# An antibody Fv at the pocket of FK506-binding protein 1

The binder covers a hydrophobic pocket on FK506-binding protein 1, together with the loops around its mouth. Aromatic side chains from the strands and a short helix line the cavity, while the rim mixes nonpolar patches with charged residues. No binder described here has been made or tested; all structures and binding outcomes are computed.

Target sequence: MGVTVENISAGDGKTFPQPGDSVTIHYVGTLLDGSKFDSSRDRGTPFVCRIGQGQVIRGWDEGVPQLSIGQKANLICTPDYAYGARGFPPVIPPNSTLKFEVELLKIN

Starting Fv: VH: QVQLVQSGAEVKKPGASVKVSCKAFGYTSTYFAMHWVRQAPGQGLEWVGWISMNKGETRYAQKFQGRVTMTRDTSISTAYMELSRLRSDDTAVYYCARYPGVLRSRGLEYWGQGTMVTVSS VL: DIQMTQSPSSVSASVGDRVTIACQASQSIGQYLNWYQQRPGKAPQLLIYKAYLLKSGVPSRFSGSGSGTDFTLTINSLQPEDFATYYCQQDGSEPLTFGGGTKLEIK

Co-folded model of the target and the binder:
Amino acid sequence: MGVTVENISAGDGKTFPQPGDSVTIHYVGTLLDGSKFDSSRDRGTPFVCRIGQGQVIRGWDEGVPQLSIGQKANLICTPDYAYGARGFPPVIPPNSTLKFEVELLKIN
Amino acid sequence: QVQLVQSGAEVKKPGASVKVSCKAFGYTSTYFAMHWVRQAPGQGLEWVGWISMNKGETRYAQKFQGRVTMTRDTSISTAYMELSRLRSDDTAVYYCARYPGVLRSRGLEYWGQGTMVTVSS
Amino acid sequence: DIQMTQSPSSVSASVGDRVTIACQASQSIGQYLNWYQQRPGKAPQLLIYKAYLLKSGVPSRFSGSGSGTDFTLTINSLQPEDFATYYCQQDGSEPLTFGGGTKLEIK
């Protein structure tokens, strides 16, 4: 419920982000039908944010701390952990479940 | 760093059209919308609409429906807003603006420098 | 359309003062409320998004609060660079709509 973490490949199993940490992540975001809506890999530059502070959707704030450095995983975020009933037009339709294939590259 | 750079000031007569450009630097993805917002002299901010960069889909505020056309050229990361049948009350600074990205919460973080359009009788 | 009503339309204050600016939506917008600062001759700059989250680099003397229809921007201990016009803006529903602005002037 909310966010589901599906491992793709293991990280170091030891180093996890804490609230307030800066994380560096490559990701590919898709709707459940496979439609891509965003990708740091397409632009060639990793995404950087402060985790656990509401700067990103709730699914990331709760899902990314479950990853260790080097881990690849899918984060599957229900609408209430993403953009809810409103969505984010034109990119995210109303009531969208979002899938992110993420790779945690760096903490701080 | 995203930077939005707009075309220069325009002086037009009533009844003419104007086309303002907005070129994005620093992030070349097409997975965003470019918003347009205008501000008449001494007045507040008024949303004109948006264009999606990847699909060219548009949404216009009702007030501008039938007079505004937004387009884009993804090969040069540029959005355009054309306003036709200009009136004196279209005199304003026209801004392009966008959100920082889909993952972040909302807020128009990046703004162009503005393009003054003066419609003189 | 959601109408945004901003008050006061202007305020005169001194450096070091605390100023509170109100913004009211005609129907609930949850927390989809942003605040912008605009200095004369410049584009608006985002200060606060999602009602209370400060944009990176914005000084902590700025704060936002509210949910639903009633929102406030508070500036503690005004600095000379804070004399500008402030706008609230909702992005919970299209069309996006802005408050009428609050001009903050030096006393």

Numbering is sequential along each chain and follows no antibody scheme. Binder residues carry the prefix VH or VL, and residues without a prefix belong to the target.

In the starting model, CDR-H3 reaches into the pocket. VH Leu103 sits among Tyr27, Phe47, Val56, Trp60 and Phe100, and VH Val102 lies against Phe37, Tyr83, Phe88, Val91 and Ile92. At the rim, VH Tyr99 meets Phe88, and CDR-L3 hydrogen-bonds to Arg86. Each round applies one or more swaps to the incumbent, the best design up to that point.

## The CDR-H3 tip and its neighbours

Round 1 makes VH Leu103Phe, and next to the incumbent this variant is predicted to bind worse. The leucine occupies the aromatic cavity, with its backbone bonded to Tyr83. The variant cannot be placed reliably on the target, so crowding by the larger, rigid ring is only an inference. The swap is dropped.

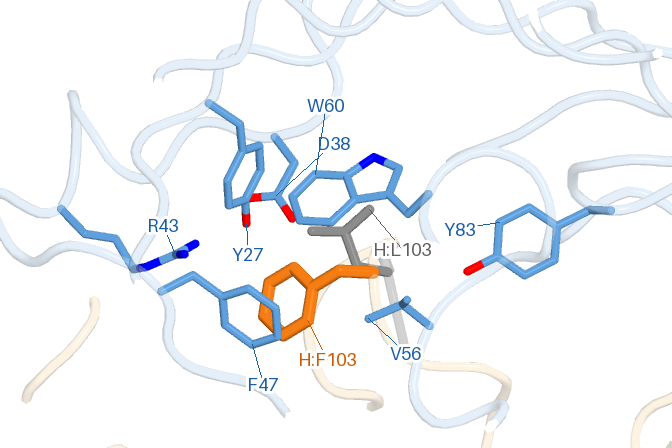
VH Leu103Phe near target Tyr27, Phe47, Val56 and Trp60, with the old side chain gray, the new one orange and target residues blue. Here and below, any dashes link polar atoms that lie close in one sampled model; the discussion ignores those that don't recur across predictions.

In round 2, VH Ser52Leu/Gly101Phe/Val102Phe would, on this prediction, leave binding about the same. VH Leu52 in CDR-H2 keeps the contact with Pro90, and VH Phe101 reaches Arg43 and Phe47, where glycine only grazes Phe88. VH Phe102 retains most of the valine's partners but loses Ile92. The added bulk brings no net benefit, and the incumbent stays.

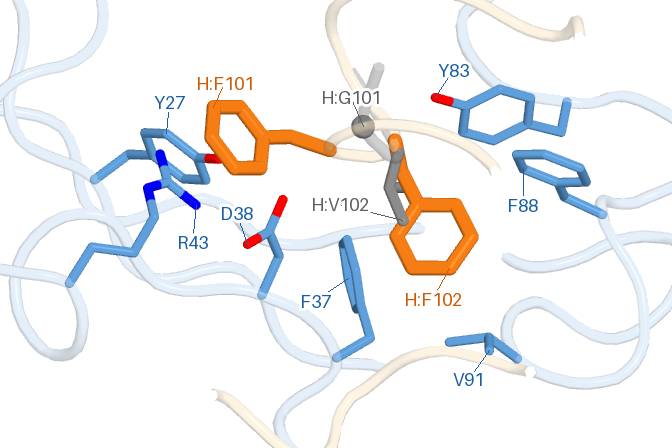
VH Gly101Phe/Val102Phe with target Phe37, Arg43, Tyr83, Phe88 and Val91.

With VH Tyr99Pro and VL Leu53Gly/Ser93His in round 3, the modelled association seems to deteriorate. The original VL residues only skim the target, whereas VH Tyr99 rests on Phe88. Losing that ring is a plausible cause, but the variant has no dependable bound model and the swaps cannot be separated. None is kept.

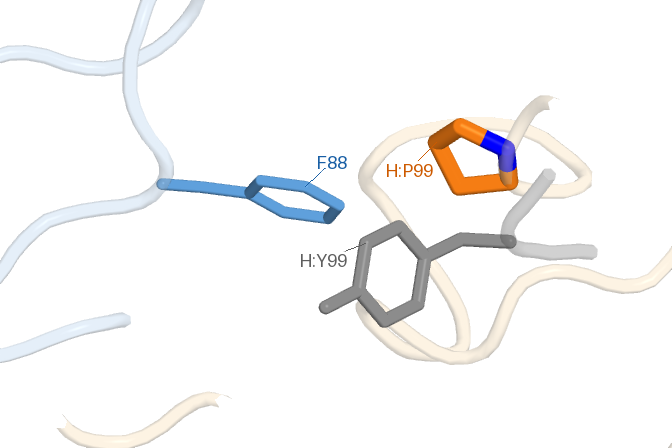
VH Tyr99Pro beside target Phe88.

Round 4 combines VH Val102Lys with VL Gly92Asp/Ser93Tyr; all told, the variant is expected to bind far more weakly. Its position on the target is uncertain. Lysine would bring a charge into the valine's nonpolar niche, which is usually costly, although the CDR-L3 swaps beside Arg86 may also contribute. The starting design remains the incumbent.

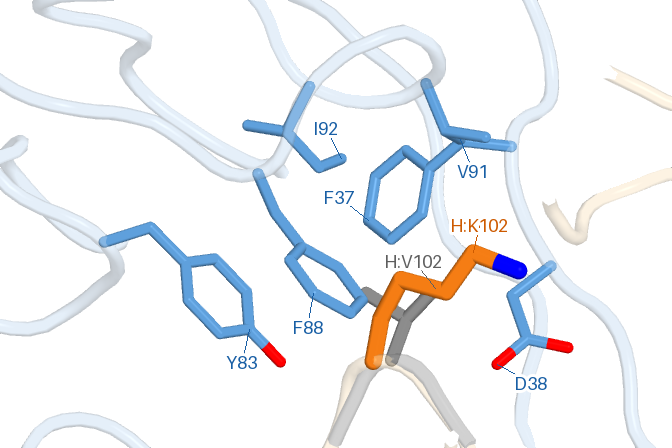
VH Val102Lys among target Phe37, Tyr83, Phe88, Val91 and Ile92.

Round 5 brings VH Val102Leu/Arg104Ser and VL Gly92Tyr, a variant predicted to bind about as well as the incumbent. VH Leu102 no longer leans on Tyr83 or Ile92, and VH Ser104 gives up the arginine's contact with Phe47 and hydrogen bond to the Val48 backbone. VL Tyr92 preserves the backbone bond to Arg86. The contacts do not show what offsets the losses, and the swaps are set aside.

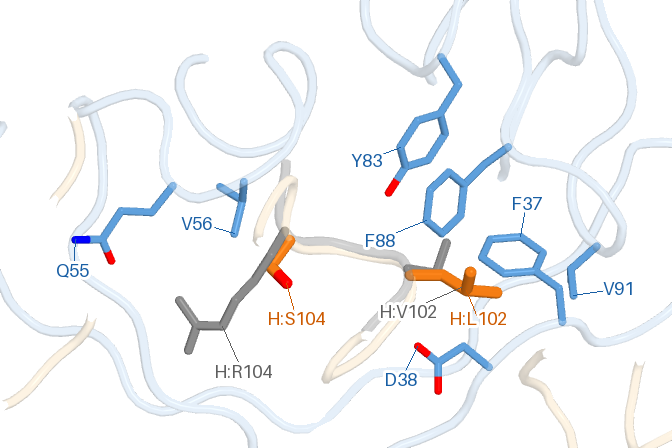
VH Val102Leu/Arg104Ser with target Phe37, Gln55, Tyr83 and Phe88.

## The rim around target Arg86

In round 6, the prediction is that VH Arg106Glu would make binding stronger. The original CDR-H3 arginine lies close to Arg86, pairing like charges. The glutamate makes no lasting target contact, so the gain probably comes from relieving repulsion. Arg86 also forms a salt bridge with VL Asp91 and loses its bond to the VL Gly92 backbone. This variant becomes the incumbent.

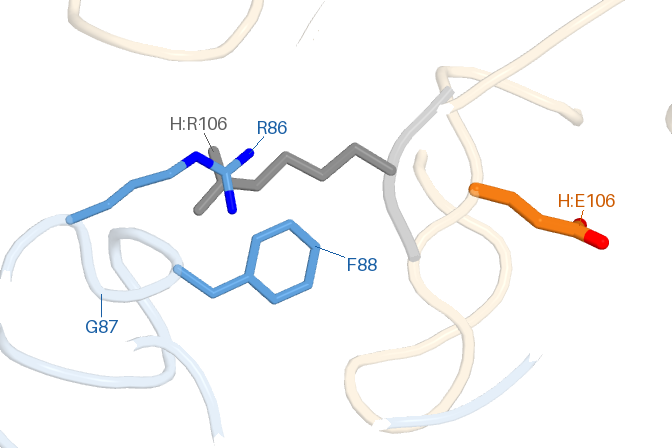
VH Arg106Glu near target Arg86, Gly87 and Phe88.

With VH Val102Leu and VL Tyr32Phe/Tyr49His in round 7, the computed association appears to weaken. VH Leu102 again loses nonpolar contact with Tyr83 and Ile92. VL Phe32 in CDR-L1 still meets Arg86, while VL His49 in the framework loses a faint contact with Gln55. The VL Asp91 salt bridge also disappears. No single swap can be blamed, and all are discarded.

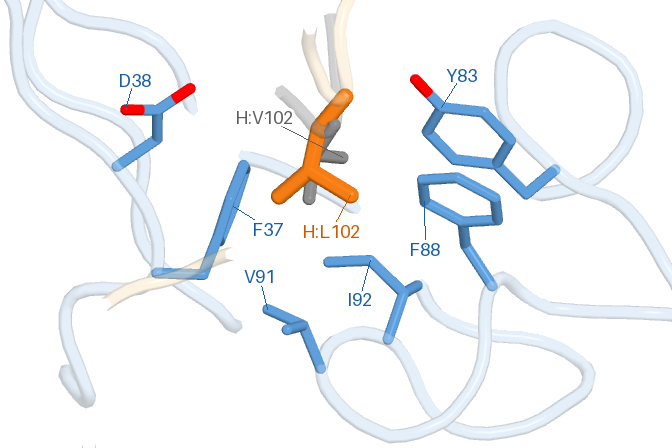
VH Val102Leu against target Phe37, Tyr83, Phe88, Val91 and Ile92.

## The pocket walls at target Gln55 and Phe88

Round 8 introduces VH Leu103Val/Arg104Ser/Ser105Leu, and overall the variant is predicted to bind more strongly. VH Val103 keeps the aromatic cavity contacts and forms a main-chain hydrogen bond with Ile57. VH Ser104 trades Phe47 and Val48 for a bond from its backbone to Tyr83.

Where VH Ser105 hardly reaches the target, leucine lies along Gln55, Val56, Ile57 and Tyr83 and pairs its backbone with that of Gln55. The loop seems to seat more closely, though the credit belongs to the swaps as a set. All are carried forward.

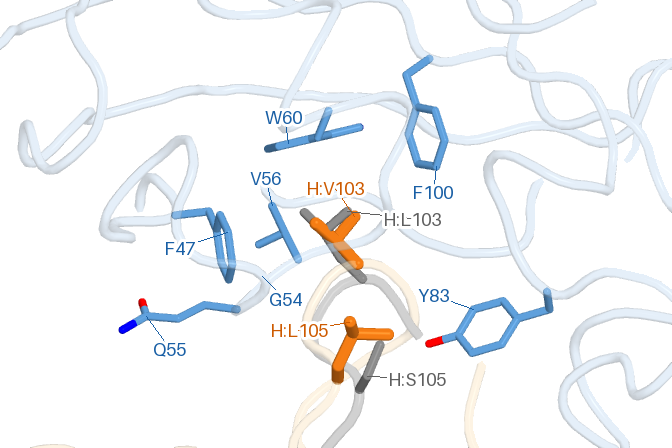
VH Leu103Val/Ser105Leu with target Phe47, Gln55, Val56, Trp60 and Tyr83.

Round 9 makes VH Tyr99Val/Val102Met, and next to the incumbent the modelled binding is far worse. VH Val99 still touches Phe88 but has no ring to offer it. VH Met102 keeps the backbone bonds to Asp38 and Tyr83, while its packing shifts from Ile92 to Asp38. This round alone cannot apportion the loss, and the pair is dropped.

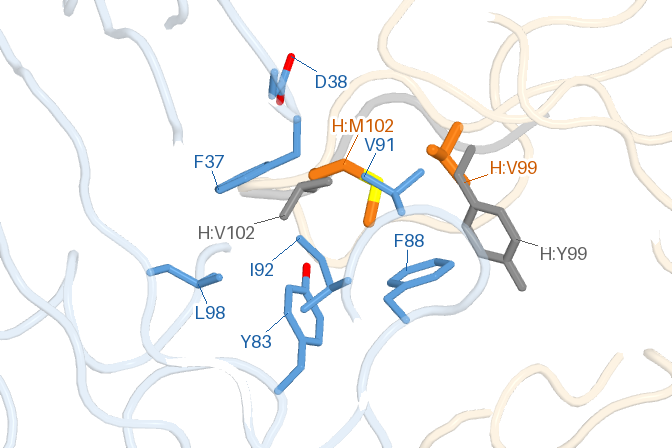
VH Tyr99Val/Val102Met near target Phe37, Asp38, Phe88 and Val91.

In round 10, VH Leu105Ile would make binding weaker, according to the prediction. Isoleucine keeps the main-chain bond and the contacts with Gln55 and Ile57, but loses Val56 and Tyr83. The side chains are isomers, so shape is the likely reason: branching next to the backbone seems to cover this wall less well. Leucine stays.

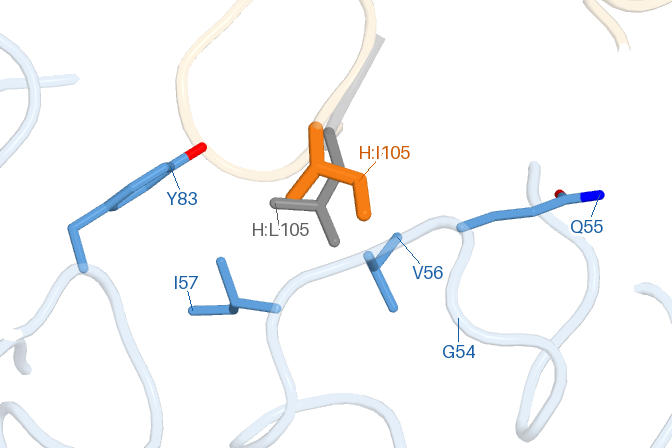
VH Leu105Ile beside target Gln55, Val56, Ile57 and Tyr83.

With VH Tyr99Trp and VL Tyr49Leu in round 11, the predicted association deteriorates sharply. The tryptophan touches Val91 as well as Phe88, and VH Glu106 gains a salt bridge to Arg86. However, VL Leu49 loses the tyrosine's contact with Gln55, VH Leu105 parts from Tyr83, and VL Glu94 leaves Pro89. Either swap might disturb how the Fv sits, and neither is kept.

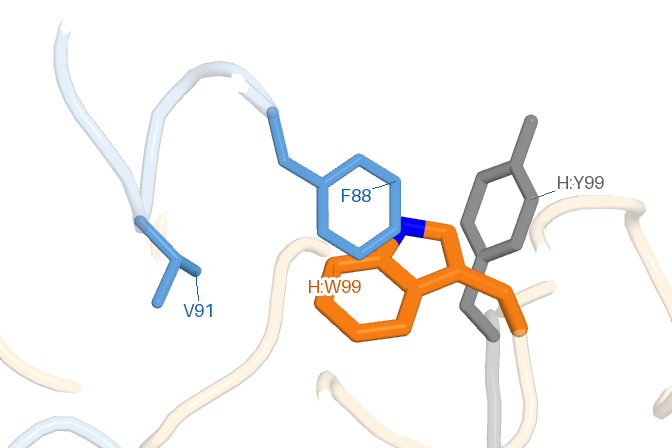
VH Tyr99Trp with target Phe88 and Val91.

## CDR-H3 across the pocket mouth

Round 12 tests VH Gly101Asn/Val102Met; all told, the variant is computed to bind more strongly. VH Asn101 brushes Tyr27, Asp38, Arg43 and Phe47, and the flexible methionine lies against Phe37, Asp38, Phe88 and Val91. VH Tyr31 in CDR-H1 gains hydrogen bonds to Lys36 and Asp42, which may help offset losses that include the VL Asp91 salt bridge.

Both swaps enter the incumbent, with their separate effects unknown. Since methionine is accommodated here, VH Tyr99Val becomes the likelier cause of the loss in round 9.

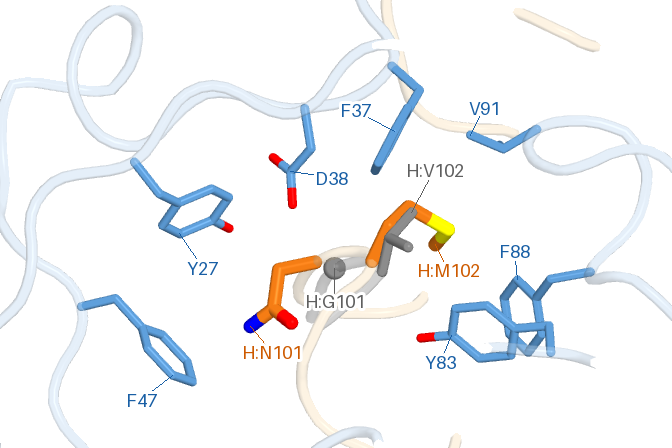
VH Gly101Asn/Val102Met among target Tyr27, Phe37, Asp38, Phe47 and Phe88.

Round 13 makes VH Tyr99Arg, which is expected to bind far worse than the incumbent. Arginine still lies against Phe88, but it replaces an aromatic ring and brings a positive charge close to Arg86. Both effects probably count, and the return of the VL Asp91 salt bridge does not compensate. Tyrosine is retained.

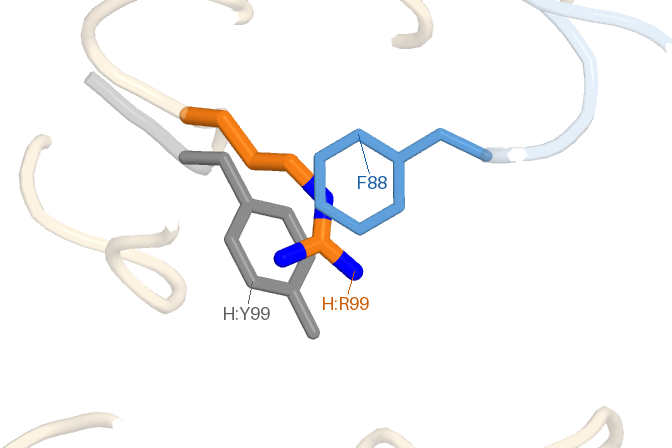
VH Tyr99Arg next to target Phe88.

In round 14, VH Ser104Arg would make binding much weaker on this prediction. The restored arginine touches Phe47, as the serine now does, and regains its bond to the Val48 backbone. Meanwhile VH Leu105 loses its main-chain bond to Gln55 and its hold on Gln55 and Val56. Arginine may draw the loop off that wall, which would matter less in round 5, where VH Ser105 has little contact to lose. Serine remains at VH 104.

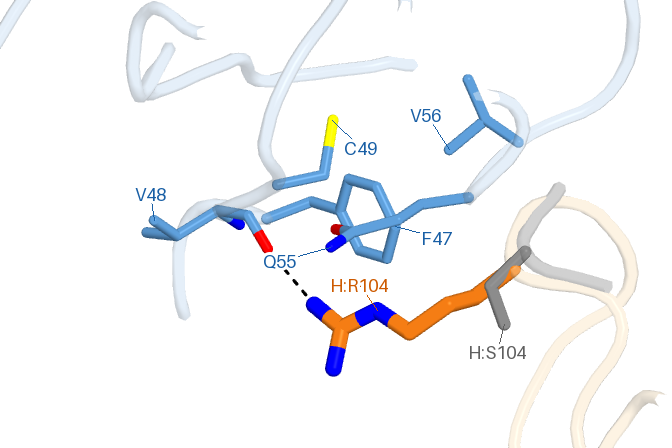
VH Ser104Arg with target Phe47, Val48, Gln55 and Val56.

With VH Leu105Phe in round 15, the modelled association seems to improve. The residue keeps its main-chain bond to Gln55, and its packing moves from Gln55 to Ile57 while still covering Val56 and Tyr83. The backbones of VH Val103 and VH Ser104 gain bonds to Tyr83, and VH Met102 reaches Ile92. A broad ring appears to suit this wall and settle the neighbouring residues. The swap is adopted.

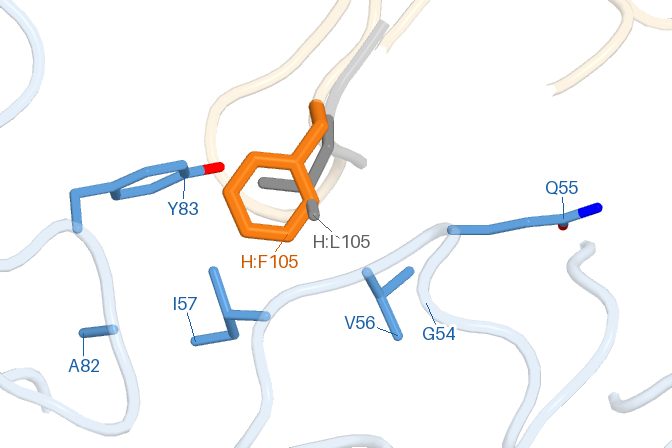
VH Leu105Phe against target Gln55, Val56, Ile57 and Tyr83.

Round 16 combines VH Tyr31Asn/Tyr99Ile/Phe105Leu, and on balance the predicted binding is far weaker. VH Asn31 bonds to the Lys36 backbone but loses Asp42, VH Ile99 offers Phe88 only an aliphatic surface, and VH Leu105 gives up Ile57. Undoing the previous swap probably explains part of the decline, while the shares of the others are unresolved. The incumbent stands.

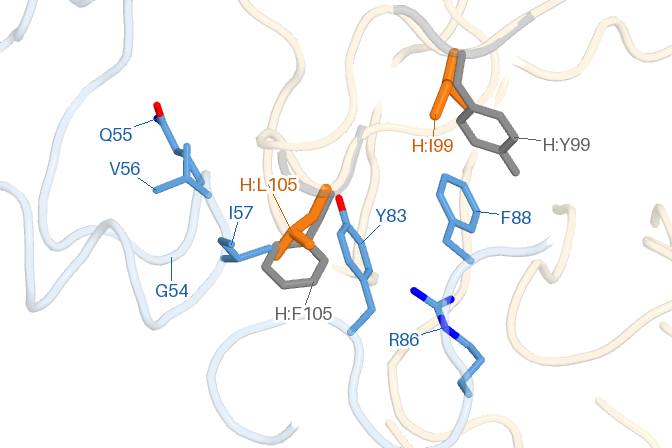
VH Tyr99Ile/Phe105Leu with target Val56, Ile57, Tyr83 and Phe88.

Round 17 makes VH Met102Ile, and compared with the incumbent the variant is predicted to bind worse. Isoleucine touches the same residues as methionine, and a backbone bond to Tyr83 moves from VH Val103 to VH Ile102. These contacts do not explain the loss, though a stiffer, branched side chain may fit less comfortably. Methionine is kept.

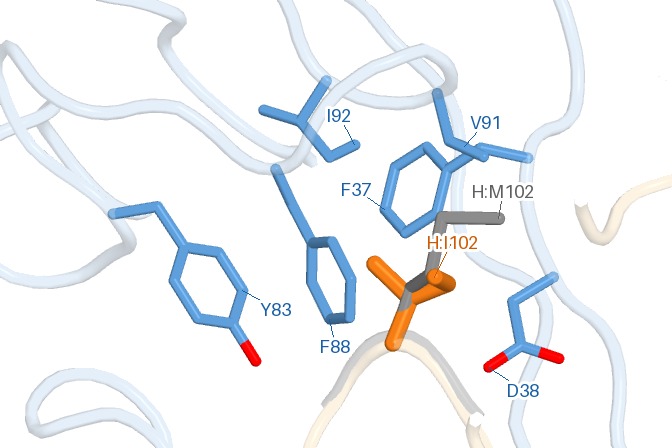
VH Met102Ile among target Phe37, Asp38, Tyr83, Phe88, Val91 and Ile92.

## The assembled interface

The best design overall is the incumbent from round 15, which is predicted to bind far better than the starting Fv and has a confidently modelled interface. It carries VH Gly101Asn/Val102Met/Leu103Val/Arg104Ser/Ser105Phe/Arg106Glu, all in CDR-H3, with VL unchanged.

Final Fv: VH: QVQLVQSGAEVKKPGASVKVSCKAFGYTSTYFAMHWVRQAPGQGLEWVGWISMNKGETRYAQKFQGRVTMTRDTSISTAYMELSRLRSDDTAVYYCARYPNMVSFEGLEYWGQGTMVTVSS VL: DIQMTQSPSSVSASVGDRVTIACQASQSIGQYLNWYQQRPGKAPQLLIYKAYLLKSGVPSRFSGSGSGTDFTLTINSLQPEDFATYYCQQDGSEPLTFGGGTKLEIK

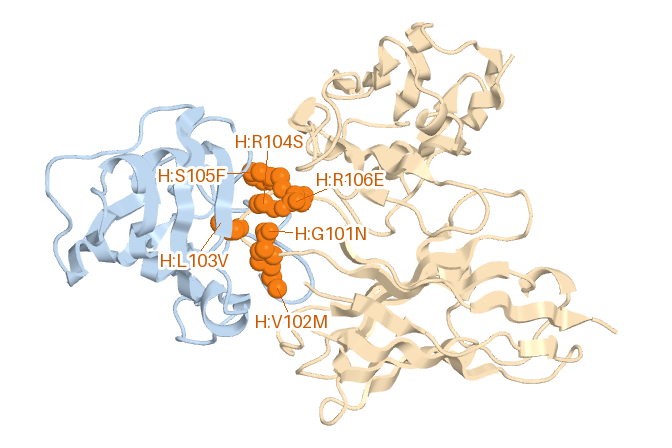
The whole final complex, with the target pale blue, the binder pale orange and the side chains that differ from the start as orange spheres.

## What the target asks of a binder

The predictions favor a CDR-H3 that fills the pocket with nonpolar side chains while its backbone hydrogen-bonds to Asp38, Gln55, Ile57 and Tyr83. The preferred loop has a compact aliphatic residue such as valine at VH 103 and a small serine at VH 104. At VH 105, phenylalanine is favored over leucine, and leucine over isoleucine. VH 102 accommodates several hydrophobic residues, with methionine preferred to isoleucine alongside VH Asn101.

At the rim, the favored design keeps VH Tyr99 against Phe88. Every variant that replaces it is predicted to bind worse, although only arginine is tested alone. Glutamate is preferred to arginine at VH 106, near Arg86. VH Tyr31 at Lys36 and Asp42, VH Trp50 at Pro90 and VL Asp91 at Arg86 support the modelled interface, though none is tested in isolation.

The predictions argue against positive charge near Arg86, phenylalanine at VH 103, arginine at VH 104 once its neighbour engages the wall, and probably lysine at VH 102. They favor a loop that fits as a whole, since a new contact at one position can come with costlier losses next to it.